Biochemist: The target is a universal stress protein from Halalkalicoccus, possibly just one domain of it.

Its sequence is: MSKRILVPMTYSEESEKALAHALSNFPDAEITVIHVINPHVHYGTEGYVGYEQILEEEQRNAEELFETATHIAEEHDVTISTEQLTGHTPRRIVEYAEEHEFDQLVLGSRGRSGIPRLLLGSVAEAVTRRSPIPVTIVR

The starting minibinder, 64 residues long, is: MTKEELARKAFLEAKGETPAFLHVIKHGPYEAVLEATEEDPDLFRVYVYEGDLPPEVFEYRRDQ

The predicted pose of the binder on its target:
């Protein structure tokens, strides 16, 4: 059976490196890229005016992210799946991985070696603590 | 599963064409954290934690 790998991505070089790592190390895996939109982190949403416009802009930005991810995968001769999600980023990542029975999470972070329990980015740290499946961090 | 067996599993899962920076797996009361070392690109170190106890440390080389 093919290994099923989930790659949460943001607009960072570390996210692109994480995808490249998954493609190179697991060439036969089923790879899904997700991006989580968290509308509650937008400080300009005190009123509900503009919420839908902000969401639409974030959706357009996610489409560009997925085009980049697809291009990277095509350079490796791999077809990936992409999915946009909404919610609290670390929690939604772990929930999605469980709901769809993924085998492994691969994500990027700038973390430092030599401090095994600390100094990951806030999303990477939270995902690692919550995840019941293996987590690979790439930098 | 023993701590040593979990450490070996983490290493085998993380080694590949390009190494991971960190790889974390969990089993029962244990959490294994693999890291690539900066001092030796062929050396990997796996810390196996049981709660707040000091970790047991295992080392592996890429060609093992």
């Amino acid at each position: 059976m093919s290994k099923r790998i989930l790659v949460p991505m943001t607009y960072s070089e570390e996210s692109e490196k994480a995808l490249a790592h998954a493609l190179s190390n697991f060439p036969d895996a089923e790879i899904t890229v997700i991006h989580v939109i968290n509308p509650h982190v937008h400080y300009g949403t005190e009123g509900y005016v503009g919420y839908e416009q902000i969401l639409e802009e974030e959706q357009r930005n996610a489409e560009e992210l997925f085009e980049t991810a697809t291009h990277i995968a095509e350079e490796h001769d791999v077809t990936i799946s992409t999915e946009q999600l909404t919610g609290h980023t670390p929690r939604r990542i772990v929930e999605y991985a469980e709901e769809h029975e993924f085998d492994q999470l691969v994500l990027g972070s700038r973390g430092r070696s030599g401090i095994p329990r600390l100094l990951l980015g806030s999303v990477a740290e939270a995902v690692t603590r919550r995840s019941p499946i293996p987590v690979t961090i790439v930098r | 599963m023993t701590k040593e067996e979990l450490a070996r599993k983490a290493f085998l899962e993380a080694k590949g064409e390009t190494p991971a920076f960190l790889h974390v797996i969990k089993h029962g009361p244990y959490e294994a954290v693999l890291e690539a070392t900066e001092e030796d690109p062929d050396l990997f170190r796996v810390y196996v934690y049981e709660g707040d106890l000091p970790p047991e440390v295992f080392e592996y080389r890429r060609d093992q």

Where do they meet?

Structural biologist: The binder's first strand pairs with the target strand carrying V135 and I137, while neighbouring parts reach target H21, N25 and the loop around P116. All structures and outcomes here are computed, with no measurements behind them.

Biochemist: Does the binder variant E13Y hold the target more tightly than the reference, our best design so far?

Structural biologist: No, less tightly, by prediction. E13, in the binder's first helix, only grazes target F26 and P134, so its contacts don't explain why the variant lacks a reliable pose.

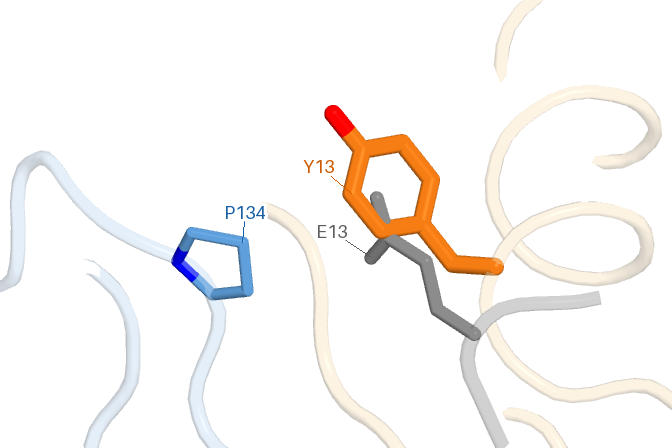
E13Y near target P134, with the old side chain gray, the new one orange and target residues blue. In every panel, a dashed line is a polar contact in that particular model; the text goes by what most predictions agree on, which may be fewer bonds.

Biochemist: Rate T18L: helps, hurts, or neutral?

Structural biologist: It hurts predicted binding. The binder's loop residue T18 hydrogen-bonds to target H21 and N25 through backbone and side chain. Leucine has no hydroxyl, which may be why placement becomes uncertain.

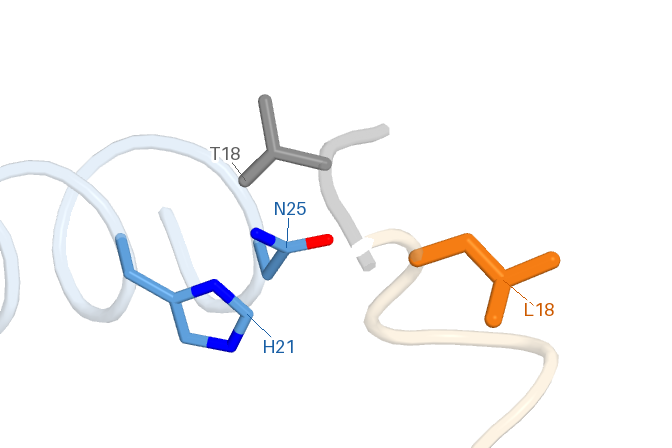
T18L beside target H21 and N25.

Biochemist: Suppose I introduce I25L+A36G+E38A. What happens to binding?

Structural biologist: It is expected to decrease. In the reference, binder I25 rests on target P134, A36 skims S113, and E38 forms a salt bridge with R139. Alanine cannot keep that bridge, but the variant docks uncertainly and no substitution can be singled out.

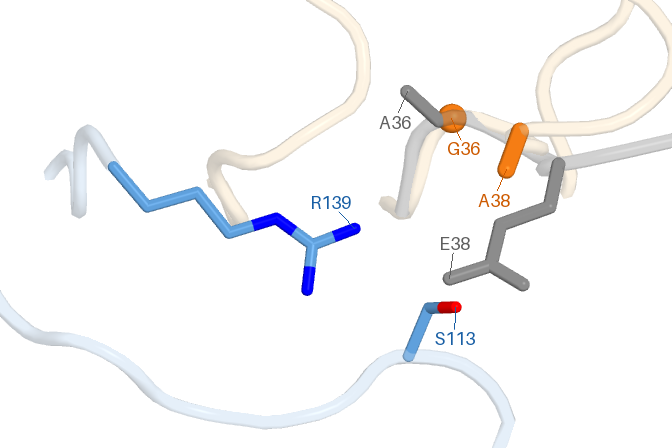
E38A and A36G, laid onto the earlier pose, near target S113 and R139.

Biochemist: Is G16L+Y49Q+D52W an improvement or a regression?

Structural biologist: A predicted regression, with no dependable pose. Binder Y49 originally lies against target P116 and R117, whereas G16 and D52 make little contact. Losing the ring may matter, though replacing a loop glycine could also strain the backbone.

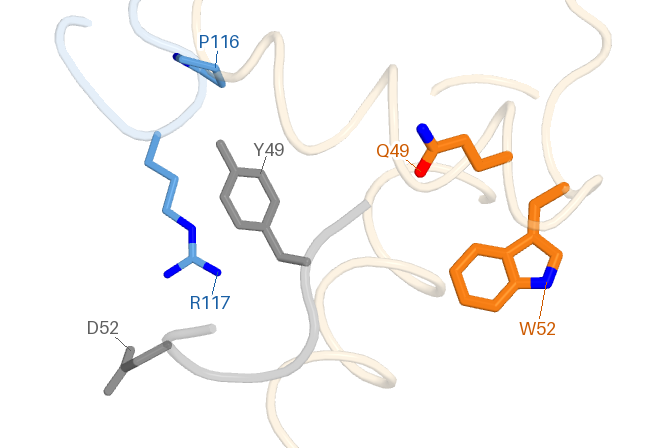
D52W and Y49Q, laid onto the earlier pose, near target P116 and R117.

Biochemist: Following A20K+E35D+Y47H, how does the binder compare with the reference?

Structural biologist: It is modelled to bind worse, and its position is unresolved. Of the original residues, only E35 has a firm contact, a hydrogen bond to target G114's backbone. Aspartate might fall short, but its effect isn't isolated.

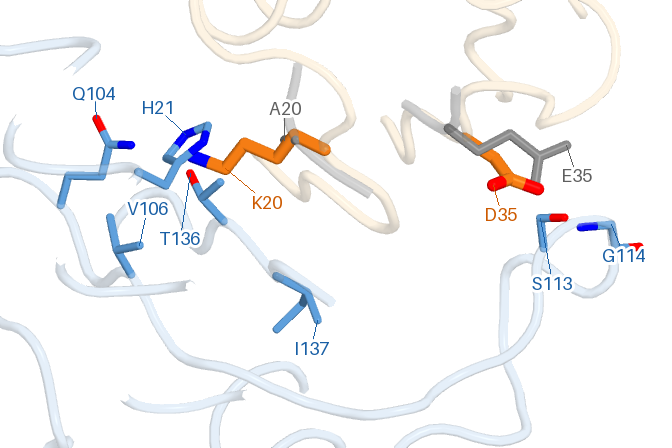
E35D and A20K, laid onto the earlier pose, near target H21, G114 and T136.

Biochemist: Characterise the outcome of F21Y+L22I+K26R.

Structural biologist: Impaired binding is predicted. Binder F21 and L22 pair with target I137's backbone, and K26 hydrogen-bonds to the backbone of target T128, R129 and S131. Though conservative, these first-strand substitutions together leave no trustworthy pose.

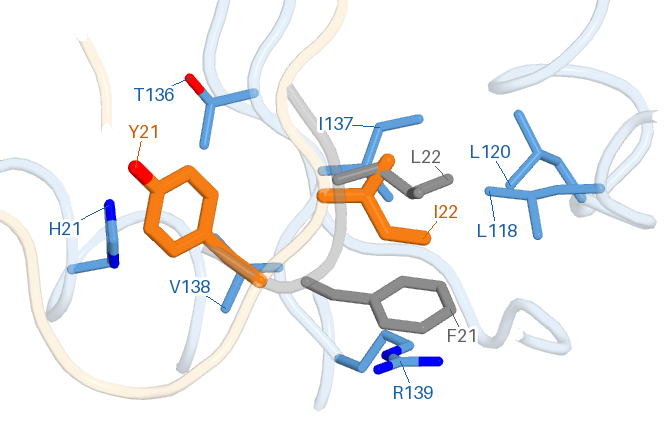
F21Y and L22I near target L120, I137 and R139.

Biochemist: Does H23Y bind more tightly than the reference?

Structural biologist: Yes, far more tightly in the prediction, and it becomes the reference. This first-strand position trades a hydrogen bond to target T136 for packing against P134, plausibly because a broad aromatic face suits proline's ring. Binder E17 also gains contacts with target H21, F26 and Q104, while losing its bond to N25.

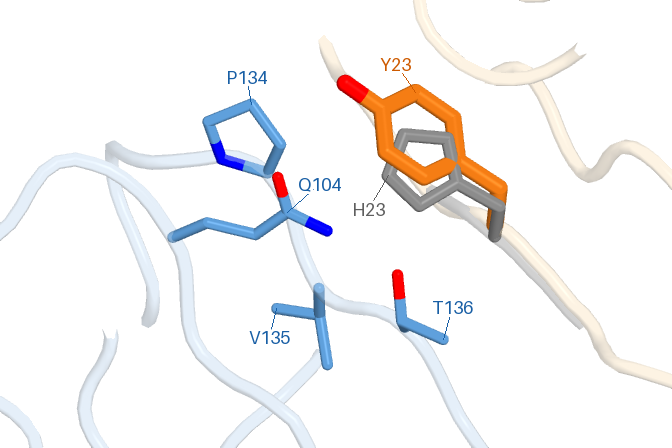
H23Y beside target P134 and T136.

Biochemist: Does E35M help, hurt, or neither?

Structural biologist: It hurts predicted binding badly. E35, on the binder's second strand, hydrogen-bonds to target S113 and the G114 backbone. Methionine leans on P116 instead, and binder E17 loses bonds to target Q104 and T136. A nonpolar side chain may suit this spot poorly.

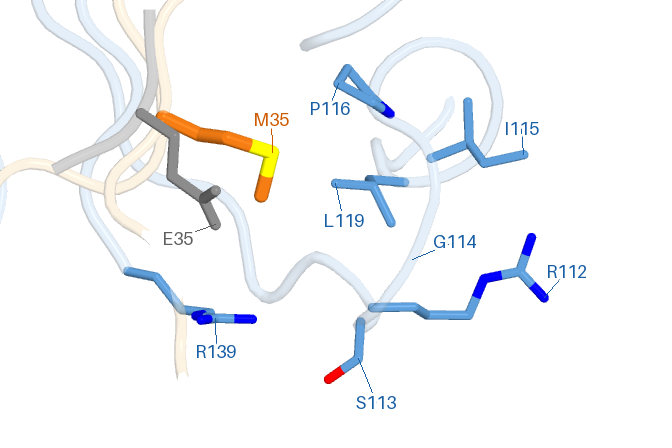
E35M beside target S113, G114 and P116.

Biochemist: What happens if I introduce L22I+E35D+T37W?

Structural biologist: Computed binding decreases sharply. In the reference, binder L22 touches target L118 and I137, E35 bonds to S113 and G114, and T37 brushes S113. Shortening the acid or adding a bulky tryptophan could disturb that fit, but no credible pose emerges to settle it.

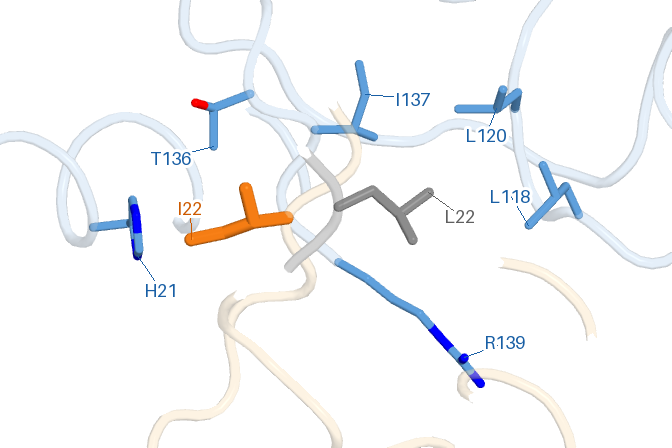
L22I, from the combined variant, near target L118 and I137.

Biochemist: Is L22I alone an improvement or a regression?

Structural biologist: A predicted improvement, and it is carried forward. Isoleucine keeps the backbone pairing and packing with target I137. Binder K26 gains contact with target R129, while E35 and Y49 lose hydrogen bonds, so the contacts don't clearly explain the gain. Beta-branching may favor the strand. The earlier losses involving L22I probably depended on its companions.

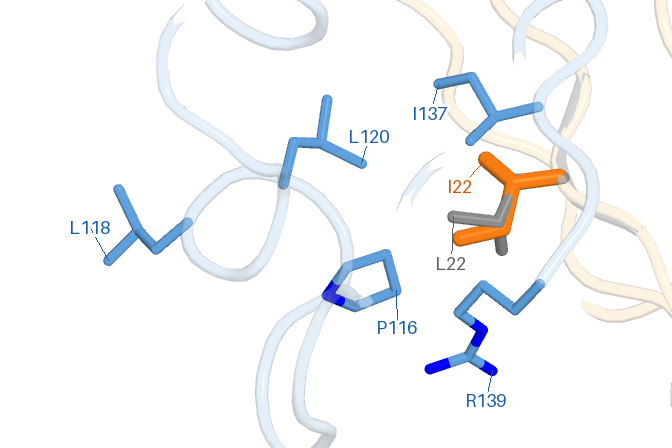
L22I near target L118, L120 and I137.

Biochemist: Following E17Q+T18S+A20P, how does the binder compare?

Structural biologist: It is expected to bind better, and all three loop substitutions join the reference. Q17 keeps hydrogen bonds to target H21 and T136, loses the one to Q104, and adds packing against N25 and T136. S18 preserves the bonds to N25. P20 hardly meets the target but might stiffen the loop. The credit can't be divided.

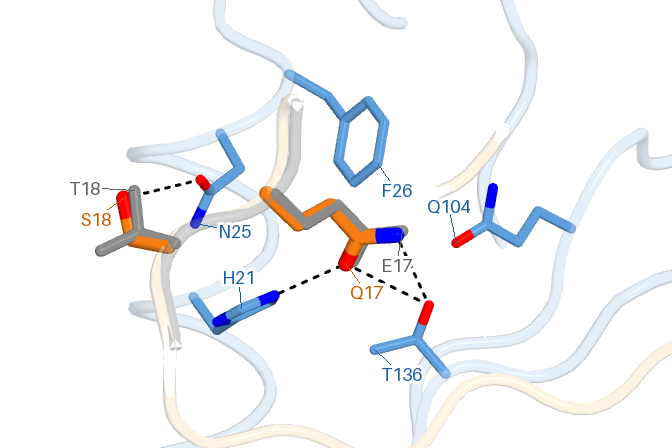
E17Q and T18S near target H21, N25, F26 and T136.

Biochemist: How would you characterise G16Y+V24F+K26Q?

Structural biologist: Severely impaired binding, as modelled. Binder Y16 stays peripheral, and F24 adds contacts with target L120 and I137. Q26 still bonds to target S131's backbone but loses T128 and R129. Lysine's positive charge probably suits the carbonyls at that helix end, though crowding by phenylalanine could also contribute.

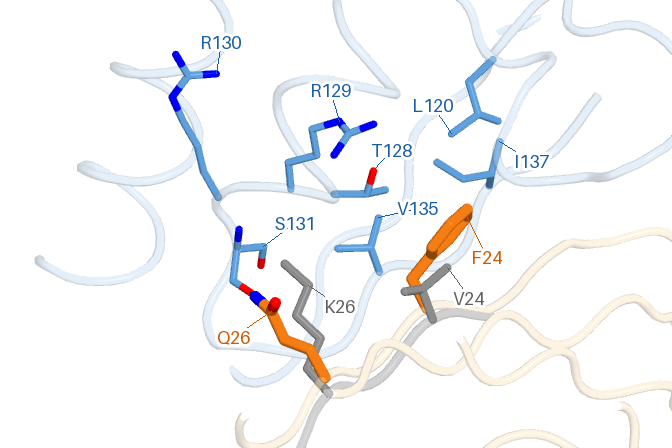
V24F and K26Q near target L120, T128, R129 and S131.

Biochemist: Does S18D bind more tightly?

Structural biologist: No, about as tightly by prediction, so serine stays. Aspartate swaps the side-chain hydrogen bond to target N25 for packing, and the surviving backbone bond may be enough.

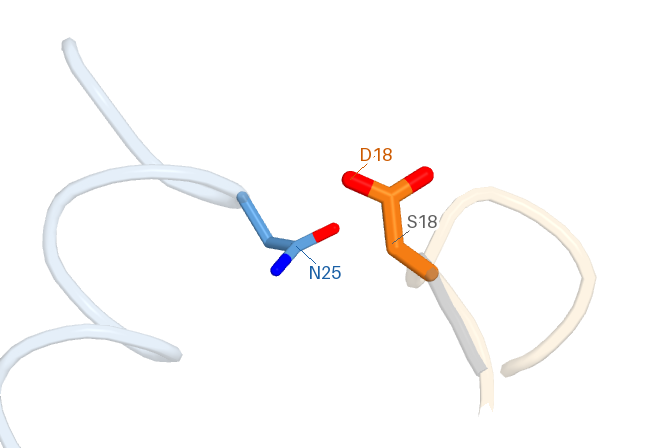
S18D beside target N25.

Biochemist: Rate Y23Q: helps, hurts, or neutral?

Structural biologist: It hurts computed binding greatly. Glutamine hydrogen-bonds to target T136, as histidine did, but gives up P134, and binder Q17 loses its hold on T136. Tyrosine's packing again seems worth more than that hydrogen bond.

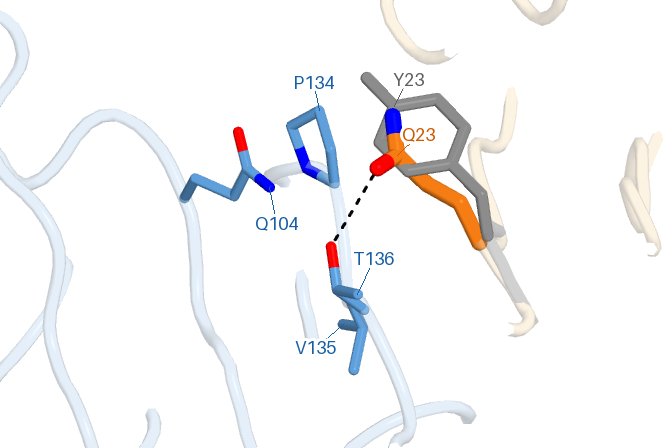
Y23Q beside target P134 and T136.

Biochemist: And if I introduce E35Q?

Structural biologist: Predicted binding stays put, and glutamate is kept. E35 is modelled here bonding to target S113 and G114, which glutamine only skirts. Neither those bonds nor the charge seems essential, so methionine's penalty may reflect its hydrophobicity or the accompanying shifts.

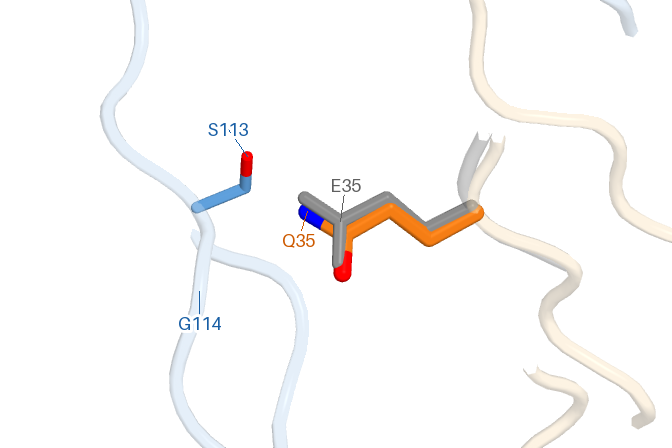
E35Q beside target S113 and G114.

Biochemist: Is Y47N an improvement or a regression?

Structural biologist: Neither; it is predicted to perform on par, so tyrosine remains. This third-strand position loses most of its contact with target P116, which apparently contributes little.

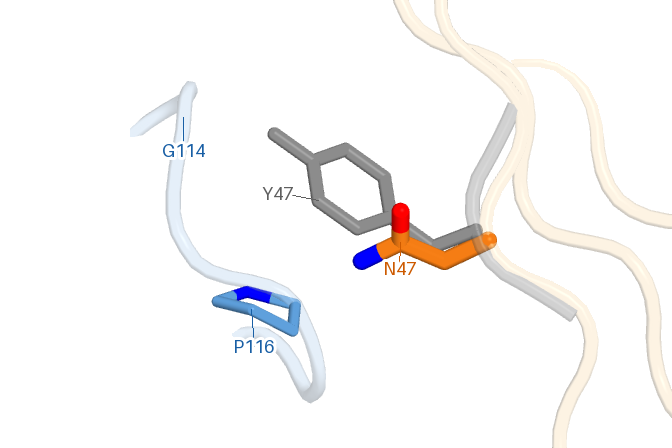
Y47N near target G114 and P116.

Biochemist: Which design comes out best overall?

Structural biologist: The one carrying E17Q+T18S+A20P+L22I+H23Y. It has a confidently modelled interface and far better predicted binding than the start.

Its sequence is: MTKEELARKAFLEAKGQSPPFIYVIKHGPYEAVLEATEEDPDLFRVYVYEGDLPPEVFEYRRDQ

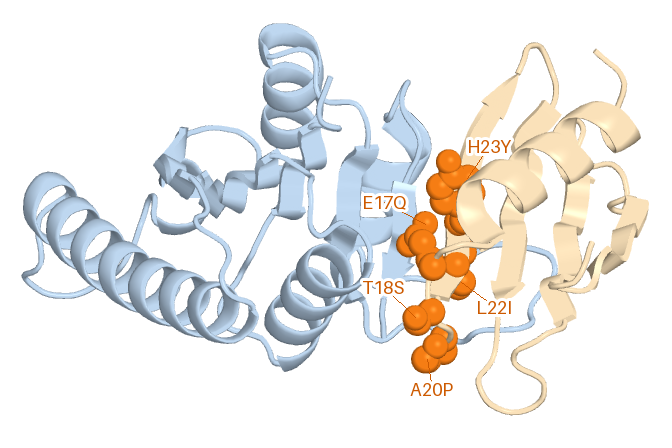
The final complex, with the target pale blue, the binder pale orange and side chains that differ from the start as orange spheres.

Biochemist: So what does this target want from a binder?

Structural biologist: The predictions favor a strand paired with target V135 and I137, carrying isoleucine at binder position 22 and, above all, tyrosine at 23 against target P134. They also support keeping binder F21, V24, I25 and K26, with the lysine reaching the target's helix end, and Y49 against target P116 and R117, although those positions change only in combinations.

In the binder loop facing target H21 and N25, they favor Q17, S18 and P20 as a set, with aspartate also tolerated at 18. Position 35 accepts glutamate or glutamine, and 47 needn't be aromatic.

They argue against tyrosine at 13, leucine at 18, histidine or glutamine at 23, and methionine at 35. A substitution from a losing combination can still deserve a separate look, as L22I shows.